The target is a bacterial anti-sigma factor antagonist.

Target sequence: MTVETKENGNEITIKPVGRLDTTTAPQLEIQINAVLEKAEQLILDFEELEYLSSAGLRVLLSAHKAFMKKGSGKMLICHVNETIYEVFEVTGFLDILNIE

Starting antibody Fv, numbered sequentially along each chain: VH: QVQLTESGPGLVAPSQSLSITCTVSGFQGNNRAVHWVRQPPGKGLEWLVVITYSGRSFYNSALKSRLSISKDNSKSQVFLKMNSLQTDDTAMYYCARIEDFYYWGQGTTLTVSS VL: DIELTQSPATLSVTPGDSVSLSCRASQSDPLLWHWYQQKSHESPRLLIKYADELDSGIPSRFSGSGSGTDFTLSINSVETEDFGMYFCQQLEVFRLTFGGGTKLEIK

Here is the predicted structure of the unmutated complex.
């Protein structure tokens, strides 16, 4: 998995490419943690994400909770394909995460 | 608030089929996946199947050959069918949304006996 | 398939005791974990979600902890209303697995 990061002031876009699984989820977690303090908006662009496991979901949940605890800023997830949308739906994450 | 209500035949003879319905009501309650879970008397919980809002389904592999699930979104209903019933299929059958919300139906009892 | 082993099968306690219930998974993958309470003739009730987050309306004497394959539900100062069955539940994307349950009963 590769992770592309783009910063525009305090709006940060992270674009994971490939698979978010047990082996790769820590890479995304590191990138999110690196920008957590300064981000007023974090955009996770899933356009090139093909697979999402429970390990990936746990990273997304942890990031969501970190923004809530911080009290400022928000995390948005966009360009979710049908397969990943179904993962969010059956696991209950559609009601937790901000998915556009 | 979301509410789930199961309805079914109650008593069925061996070798026949089960058909039970989950009706989902409440604000935006039918726009998510619905799970079915059963519990034999005095025993634990066994997950059966999930159906997404769009109608795709994923089954417990041990039971897949006997189960089918379908839905009617216009009526907010999900339908579970199980074929070739045996006495060990006797259980409480629940529909549920398993997520950040704690929405379970009250359950419907199925007894399989001659 | 992931198997969840709950221990002990039965836990006999006096009201006021503090207790811990164990749930262990057969695989080490990171998983989503929930804990449910079920009283006689009732539907399961969600207590703890995502291993350690208390569901809305659940008393603070309940708590969850754990990581990897080993998870714990703790009840500080058991009350008479807490007696019943407790189930752990693991969620792997398109598959749900429940533990066999722990019966919490009065000693």
């Amino acid at each position: 998995m590769t992770v592309e990061t783009k910063e525009n002031g305090n709006e940060i876009t992270i674009k994971p490419v490939g698979r978010l699984d047990t082996t790769t989820a820590p890479q995304l977690e590191i990138q999110i943690n690196a920008v957590l303090e300064k981000a007023e908006q974090l955009i996770l662009d899933f356009e090139e994400l093909e697979y999402l496991s429970s390990a990936g979901l746990r990273v997304l949940l942890s990031a969501h909770k970190a923004f809530m605890k911080k009290g400022s800023g928000k995390m948005l997830i966009c360009h979710v394909n049908e397969t990943i949308y179904e993962v969010f739906e059956v696991t209950g994450f559609l009601d937790i995460l901000n998915i556009e | 608030q979301v509410q789930l209500t199961e309805s079914g035949p109650g008593l069925v003879a061996p070798s026949q089929s089960l058909s039970i319905t989950c009706t989902v009501s409440g604000f935006q309650g039918n726009n998510r996946a619905v799970h079915w879970v059963r519990q034999p008397p005095g025993k634990g919980l066994e997950w059966l199947v999930v159906i997404t809002y769009s109608g795709r389904s994923f089954y417990n592999s041990a039971l897949k050959s006997r189960l089918s699930i379908s839905k009617d979104n216009s009526k907010s209903q999900v339908f579970l069918k199980m074929n070739s019933l045996q006495t060990d299929d006797t259980a409480m059958y629940y529909c549920a949304r398993i997520e950040d919300f704690y929405y379970w139906g009250q359950g419907t009892t199925l007894t399989v006996s001659s | 398939d992931i198997e969840l082993t709950q221990s002990p099968a039965t836990l006999s306690v006096t009201p006021g005791d503090s207790v811990s219930l164990s749930c262990r998974a057969s695989q080490s993958d990171p998983l989503l974990w929930h804990w449910y309470q079920q009283k006689s003739h009732e539907s399961p009730r969600l207590l703890i979600k995502y291993a350690d987050e208390l569901d809305s309306g659940i008393p603070s004497r309940f708590s969850g902890s754990g990581s990897g394959t080993d998870f714990t539900l703790s009840i500080n100062s058991v009350e008479t209303e807490d007696f019943g069955m407790y189930f752990c539940q693991q969620l792997e994307v398109f598959r749900l697995t429940f533990g066999g349950g722990t019966k919490l009963e009065i000693k």

All structures and outcomes here come from computation, and none reflects a measured affinity.

## Variant 1

With VH R to S at position 56, VL P to L at position 30 and VL L to D at position 31, computed binding stays about level. VH S56 trades a salt bridge to target E86 for a hydrogen bond, while VL D31 gains a salt bridge to target R58. VL L30 packs on target S54 instead of A55. Gains and losses may cancel, and the starting design stays.

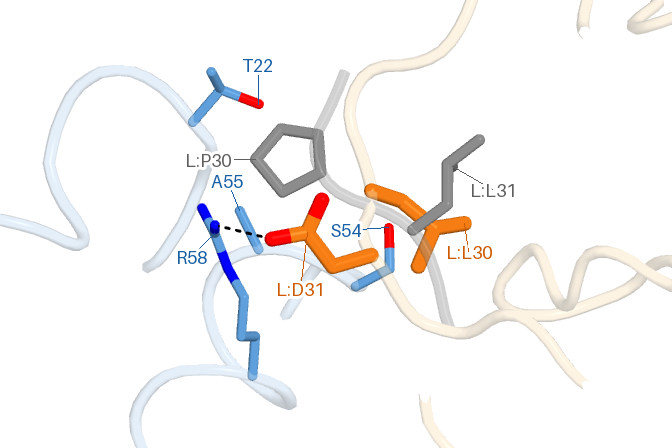
VL L to D at position 31 and P to L at position 30 near target S54, A55 and R58, with old side chains gray, new ones orange and target residues blue. Dashes in these pictures mark polar contacts in a single prediction; some don't hold up in repeat predictions, and the text doesn't count them.

## Variant 2

Combining VH R to L at position 32, VL L to I at position 32 and VL V to F at position 93 is predicted to weaken binding. VH R32 had packed on target L94 and paired with target D95; the shorter, uncharged leucine does neither. VL I32 still contacts target F93, but VL F93 trades target V87 for S54. These mutations are dropped.

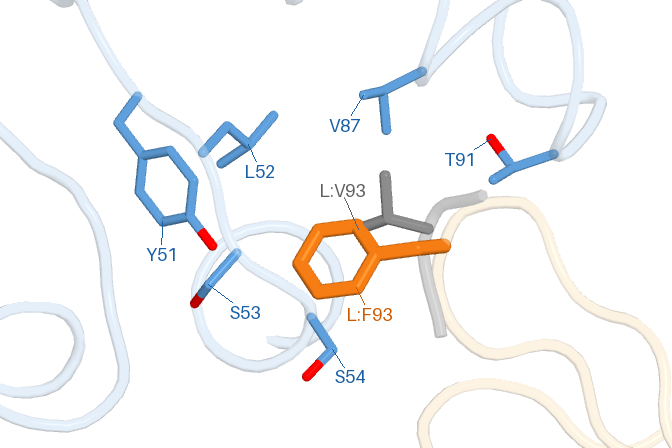
VL V to F at position 93, with target S53, S54 and V87.

## Variant 3

VH R to T at position 56, VL P to Y at position 30 and VL E to D at position 92 are together expected to enhance affinity. Where proline touched only target A55, the broad ring of VL Y30 also covers T22 and R58, a plausible source of the gain. VH T56 hydrogen-bonds to target E86 in place of the salt bridge, and VL D92 only grazes target S54. This becomes the best design so far.

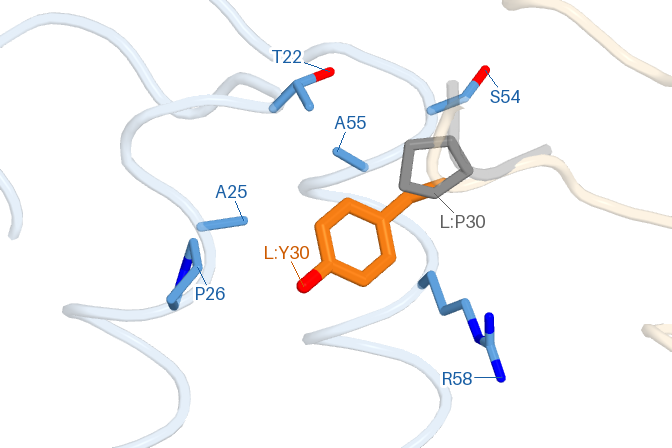
VL P to Y at position 30, with target T22, A55 and R58.

## Variant 4

Computed binding goes up with VH S to R at position 54, VH D to G at position 100 and VL L to S at position 91. All three new residues make only marginal contact. However, VH E99 now packs on target T91 and no longer sits close to target D95, and VH T52 gains a hydrogen bond to target E86. Less repulsion beside this acidic surface may explain the gain. All three carry forward.

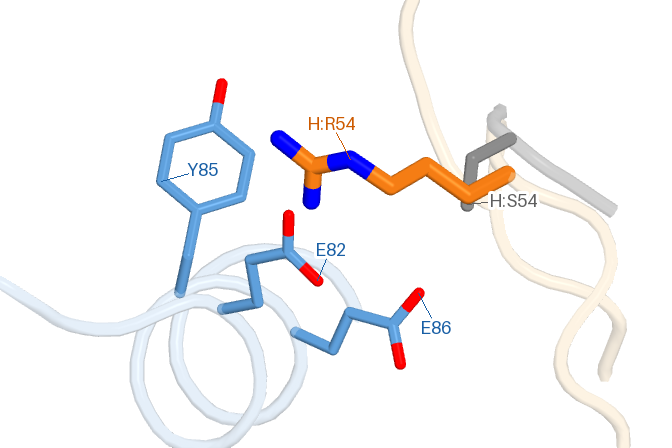
VH S to R at position 54, with target E82, Y85 and E86.

## Variant 5

VH R to W at position 32, VH E to M at position 99 and VL L to T at position 32 are predicted to diminish binding sharply. The VH R32 contacts with target L94 and D95 vanish, VH M99 comes off target T91, and the smaller VL T32 gives up packing on target T91 and F93. Any of these losses could contribute, and the variant is discarded.

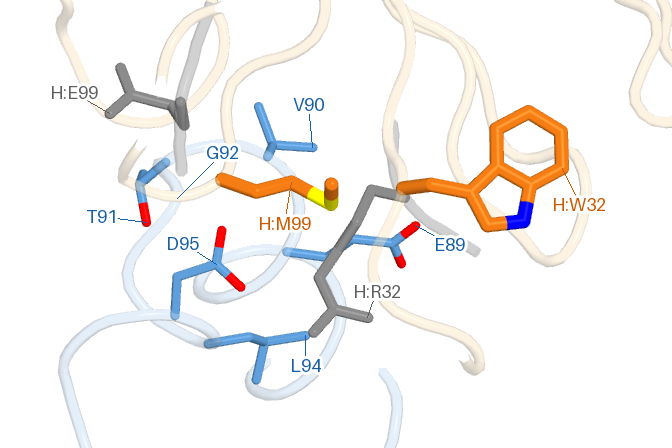
VH E to M at position 99 and R to W at position 32, with target T91, L94 and D95.

## Variant 6

The pairing of VL E to M at position 53 with VL V to I at position 93 is computed to be favorable. VL E53 had no stable contact by this stage, whereas methionine packs on target K65, whose side chain is largely hydrocarbon. With one extra carbon, VL I93 adds target L57 and T91 to valine's S53, S54 and V87. Fuller hydrophobic packing is the likely explanation, and this is now the best design so far.

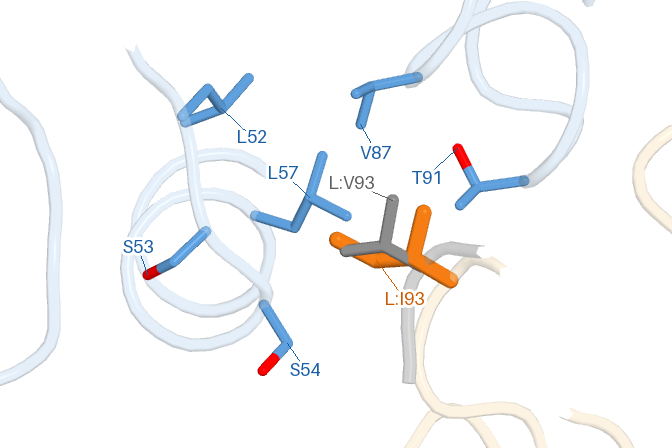
VL V to I at position 93, with target S53, S54, L57, V87 and T91.

## Variant 7

VH N to R at position 31, VH I to D at position 98 and VL L to E at position 31 leave predicted binding essentially unchanged. VH R31 remains peripheral, VH D98 puts a like charge near target D95, and VL E31 loses a backbone hydrogen bond to target R58. The contacts don't explain why this costs so little. Variant 6 stays.

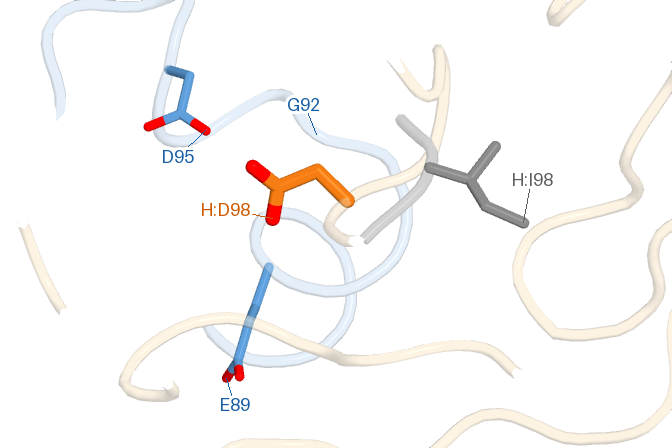
VH I to D at position 98, with target E89, G92 and D95.

## Variant 8

Computed binding holds steady with VH R to G at position 54 and VH T to S at position 56. Serine preserves the hydroxyl's hydrogen bond to target E86. Glycine removes the salt bridge that VH R54 makes with target E82 in variant 6, so that pairing appears dispensable. Neither mutation is kept.

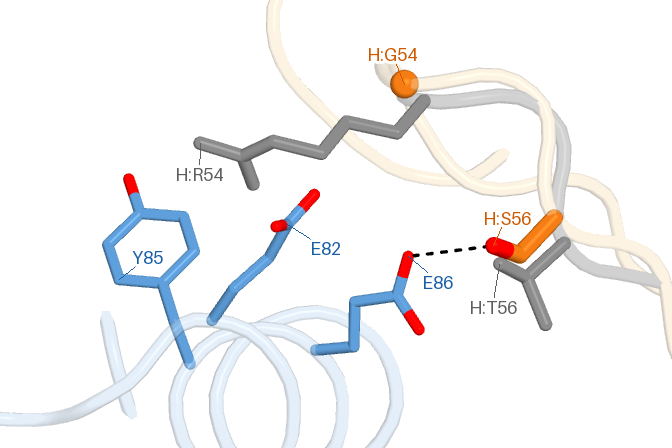
VH R to G at position 54 and T to S at position 56, with target E82 and E86.

## Variant 9

VH A to K at position 33, VL I to L at position 93 and VL F to Y at position 94 are computed to be roughly neutral. VL L93 keeps only target T91, and VL Y94 just brushes target V90. The antibody shifts, however: VH K33 hydrogen-bonds to the backbone of target V90, and VH R54 packs on target Y85, perhaps compensating. Variant 6 is retained.

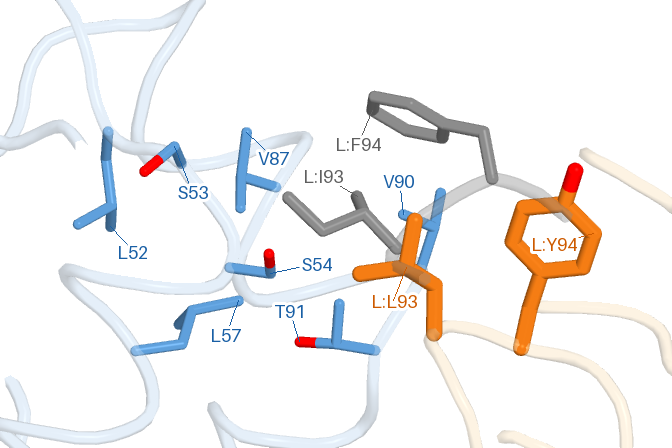
VL I to L at position 93 and F to Y at position 94, with target V87, V90 and T91.

## Variant 10

Little change in affinity is expected from VH H to F at position 35, VL Y to H at position 30 and VL F to S at position 94. VH H35 was already barely engaged, and VL H30 keeps target S54 and A55 while losing R58. VL S94 abandons target V87 and V90, suggesting that a ring there is optional. Nothing carries forward.

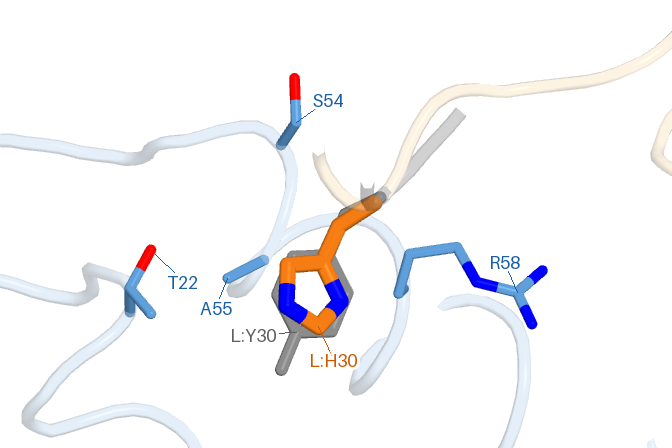
VL Y to H at position 30, with target S54, A55 and R58.

## Variant 11

Computed binding goes down with VH T to K at position 56, VL Y to L at position 30 and VL D to S at position 92. VH K56 forms a salt bridge with target E86, but VH T52 loses its hold on that residue. VL L30 gives up tyrosine's packing on target S54, A55 and R58, and VL S92 lacks aspartate's hydrogen bond to target S54. These losses apparently outweigh the new charge pair, and the set is dropped.

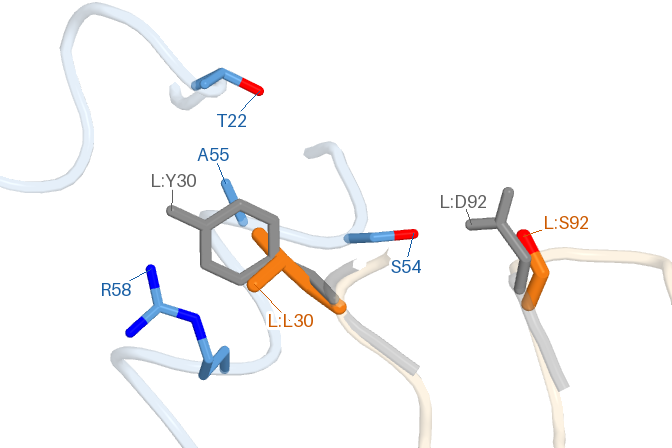
VL Y to L at position 30 and D to S at position 92, with target S54, A55 and R58.

## Variant 12

VH N to R at position 31, VH T to S at position 56 and VL F to Y at position 94 barely move computed binding. VH R31 only skims target E89, and VH S56 maintains the bond to target E86. VL Y94 keeps target V90 but loses V87, seemingly a minor contact. Variant 6 stays.

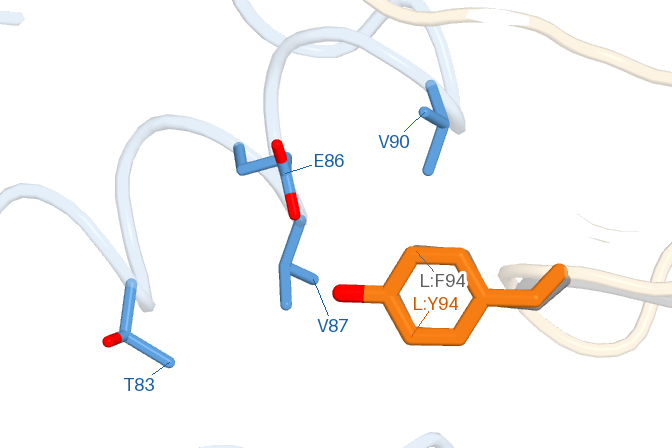
VL F to Y at position 94, with target V87 and V90.

## Variant 13

With VL Y to H at position 30 and VL L to I at position 31, predicted affinity is about the same. Histidine covers target S54, A55 and R58 as tyrosine did, so either flat ring seems to fit. It adds a backbone hydrogen bond to target S54, while VL I31 loses one to target R58. Neither is adopted.

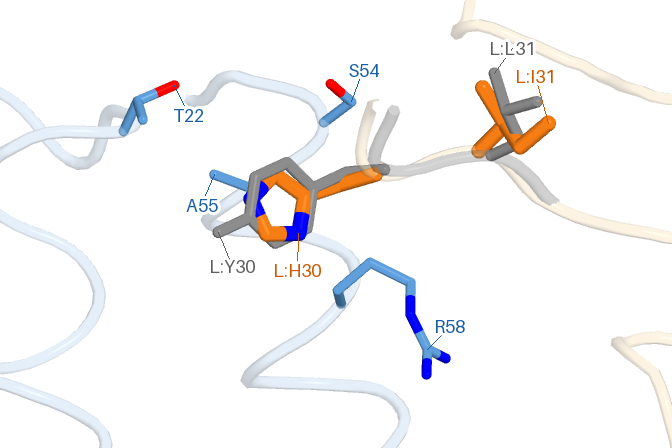
VL Y to H at position 30 and L to I at position 31, with target S54, A55 and R58.

## Variant 14

The combination of VH R to Y at position 32, VH R to K at position 54 and VL D to P at position 92 is expected to reduce affinity. VH K54 preserves the salt bridge to target E82, so suspicion falls on the others. VH Y32 loses target L94 and D95, and VL P92 loses the hydrogen bond to target S54. The variant is set aside.

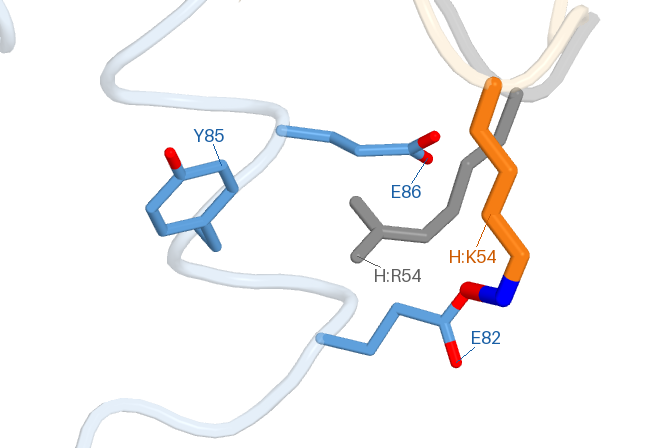
VH R to K at position 54, with target E82, Y85 and E86.

## Variant 15

VH F to R at position 101, VL L to Y at position 32 and VL M to D at position 53 are computed to be unfavorable. Although the new charges complement nearby target residues, neither forms a salt bridge: VH R101 loses the packing on target D95, and VL D53 hardly reaches target K65. VL Y32 holds target F93 but not T91. Lost packing probably accounts for the decline, and variant 6 stays.

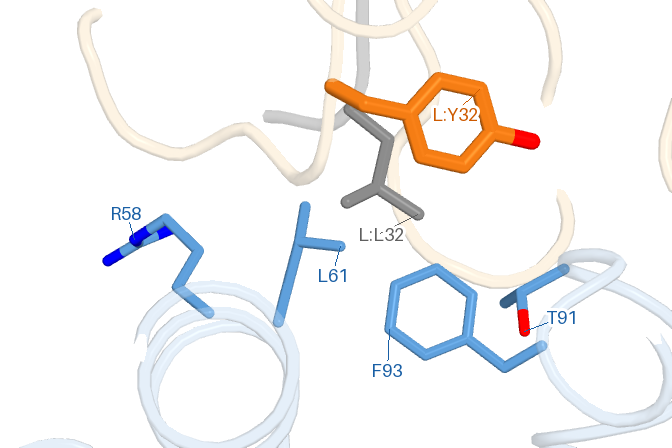
VL L to Y at position 32, with target T91 and F93.

## Variant 16

Together, VH R to G at position 54 and VL Y to V at position 50 are predicted to weaken binding. The glycine was tolerated in variant 8, which points to the valine. It retains target L61, K65 and I96, but lacks the ring that packed on target F93 and the hydroxyl that bonded to the backbone of target T91 and G92. Both mutations are dropped.

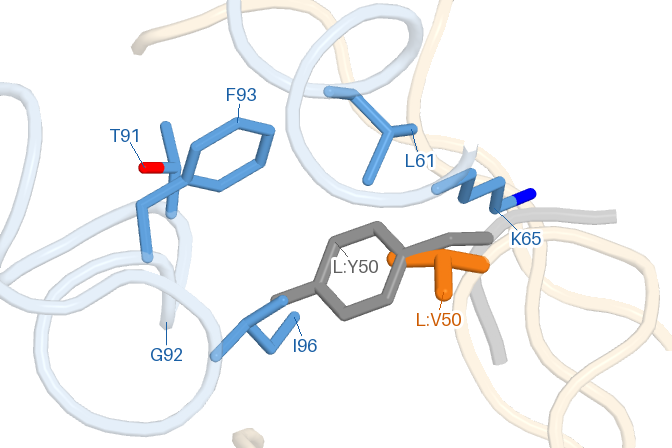
VL Y to V at position 50, with target L61, T91, G92, F93 and I96.

## Variant 17

VH N to G at position 31 and VL F to Y at position 94 have little computed effect. VH G31 barely meets target E89, like asparagine, and VL Y94 again keeps target V90 but loses V87. The hydrogen bond from VL D92 to target S54 also disappears, so it may not be essential. Neither mutation is kept.

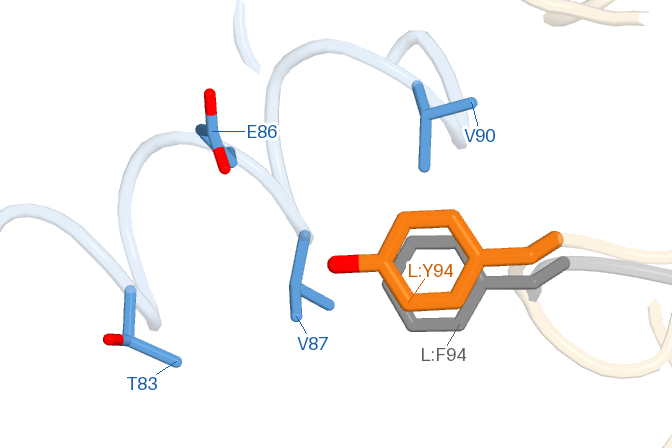
VL F to Y at position 94, with target V87 and V90.

## What the predictions favor

The best design overall is variant 6, which includes the mutations from variants 3 and 4. Its interface is modelled with confidence, and it is predicted to bind far more strongly than the starting design.

Final sequence: VH: QVQLTESGPGLVAPSQSLSITCTVSGFQGNNRAVHWVRQPPGKGLEWLVVITYRGTSFYNSALKSRLSISKDNSKSQVFLKMNSLQTDDTAMYYCARIEGFYYWGQGTTLTVSS VL: DIELTQSPATLSVTPGDSVSLSCRASQSDYLLWHWYQQKSHESPRLLIKYADMLDSGIPSRFSGSGSGTDFTLSINSVETEDFGMYFCQQSDIFRLTFGGGTKLEIK

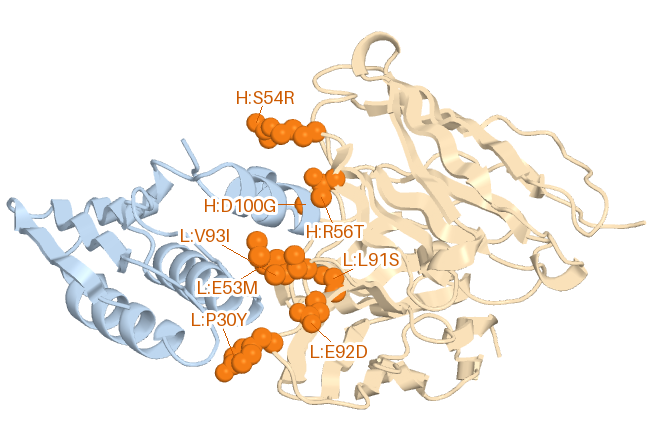
The final complex, with the target pale blue, the binder pale orange and side chains that differ from the start as orange spheres.

The predictions favor close packing on the target's helical face around L57, L61, V87, T91 and F93. That means tyrosine at VL 50, for both ring and hydroxyl, leucine at VL 32, and a medium aliphatic residue such as isoleucine at VL 93. Nearby, they favor tyrosine or histidine at VL 30 over target S54, A55 and R58, methionine at VL 53 against target K65, and possibly aspartate at VL 92.

On the target's acidic side, they favor arginine at VH 32 against L94 and D95, and a small hydroxyl residue at VH 56 suffices for E86. VH 31, VH 54 and VL 94 appear tolerant.

Avoid replacing VH R32 or VL L32, or shrinking VL Y50. Every variant that did so is predicted to bind more weakly, although each carried other mutations too. Adding a complementary charge at the expense of packing is not favored either.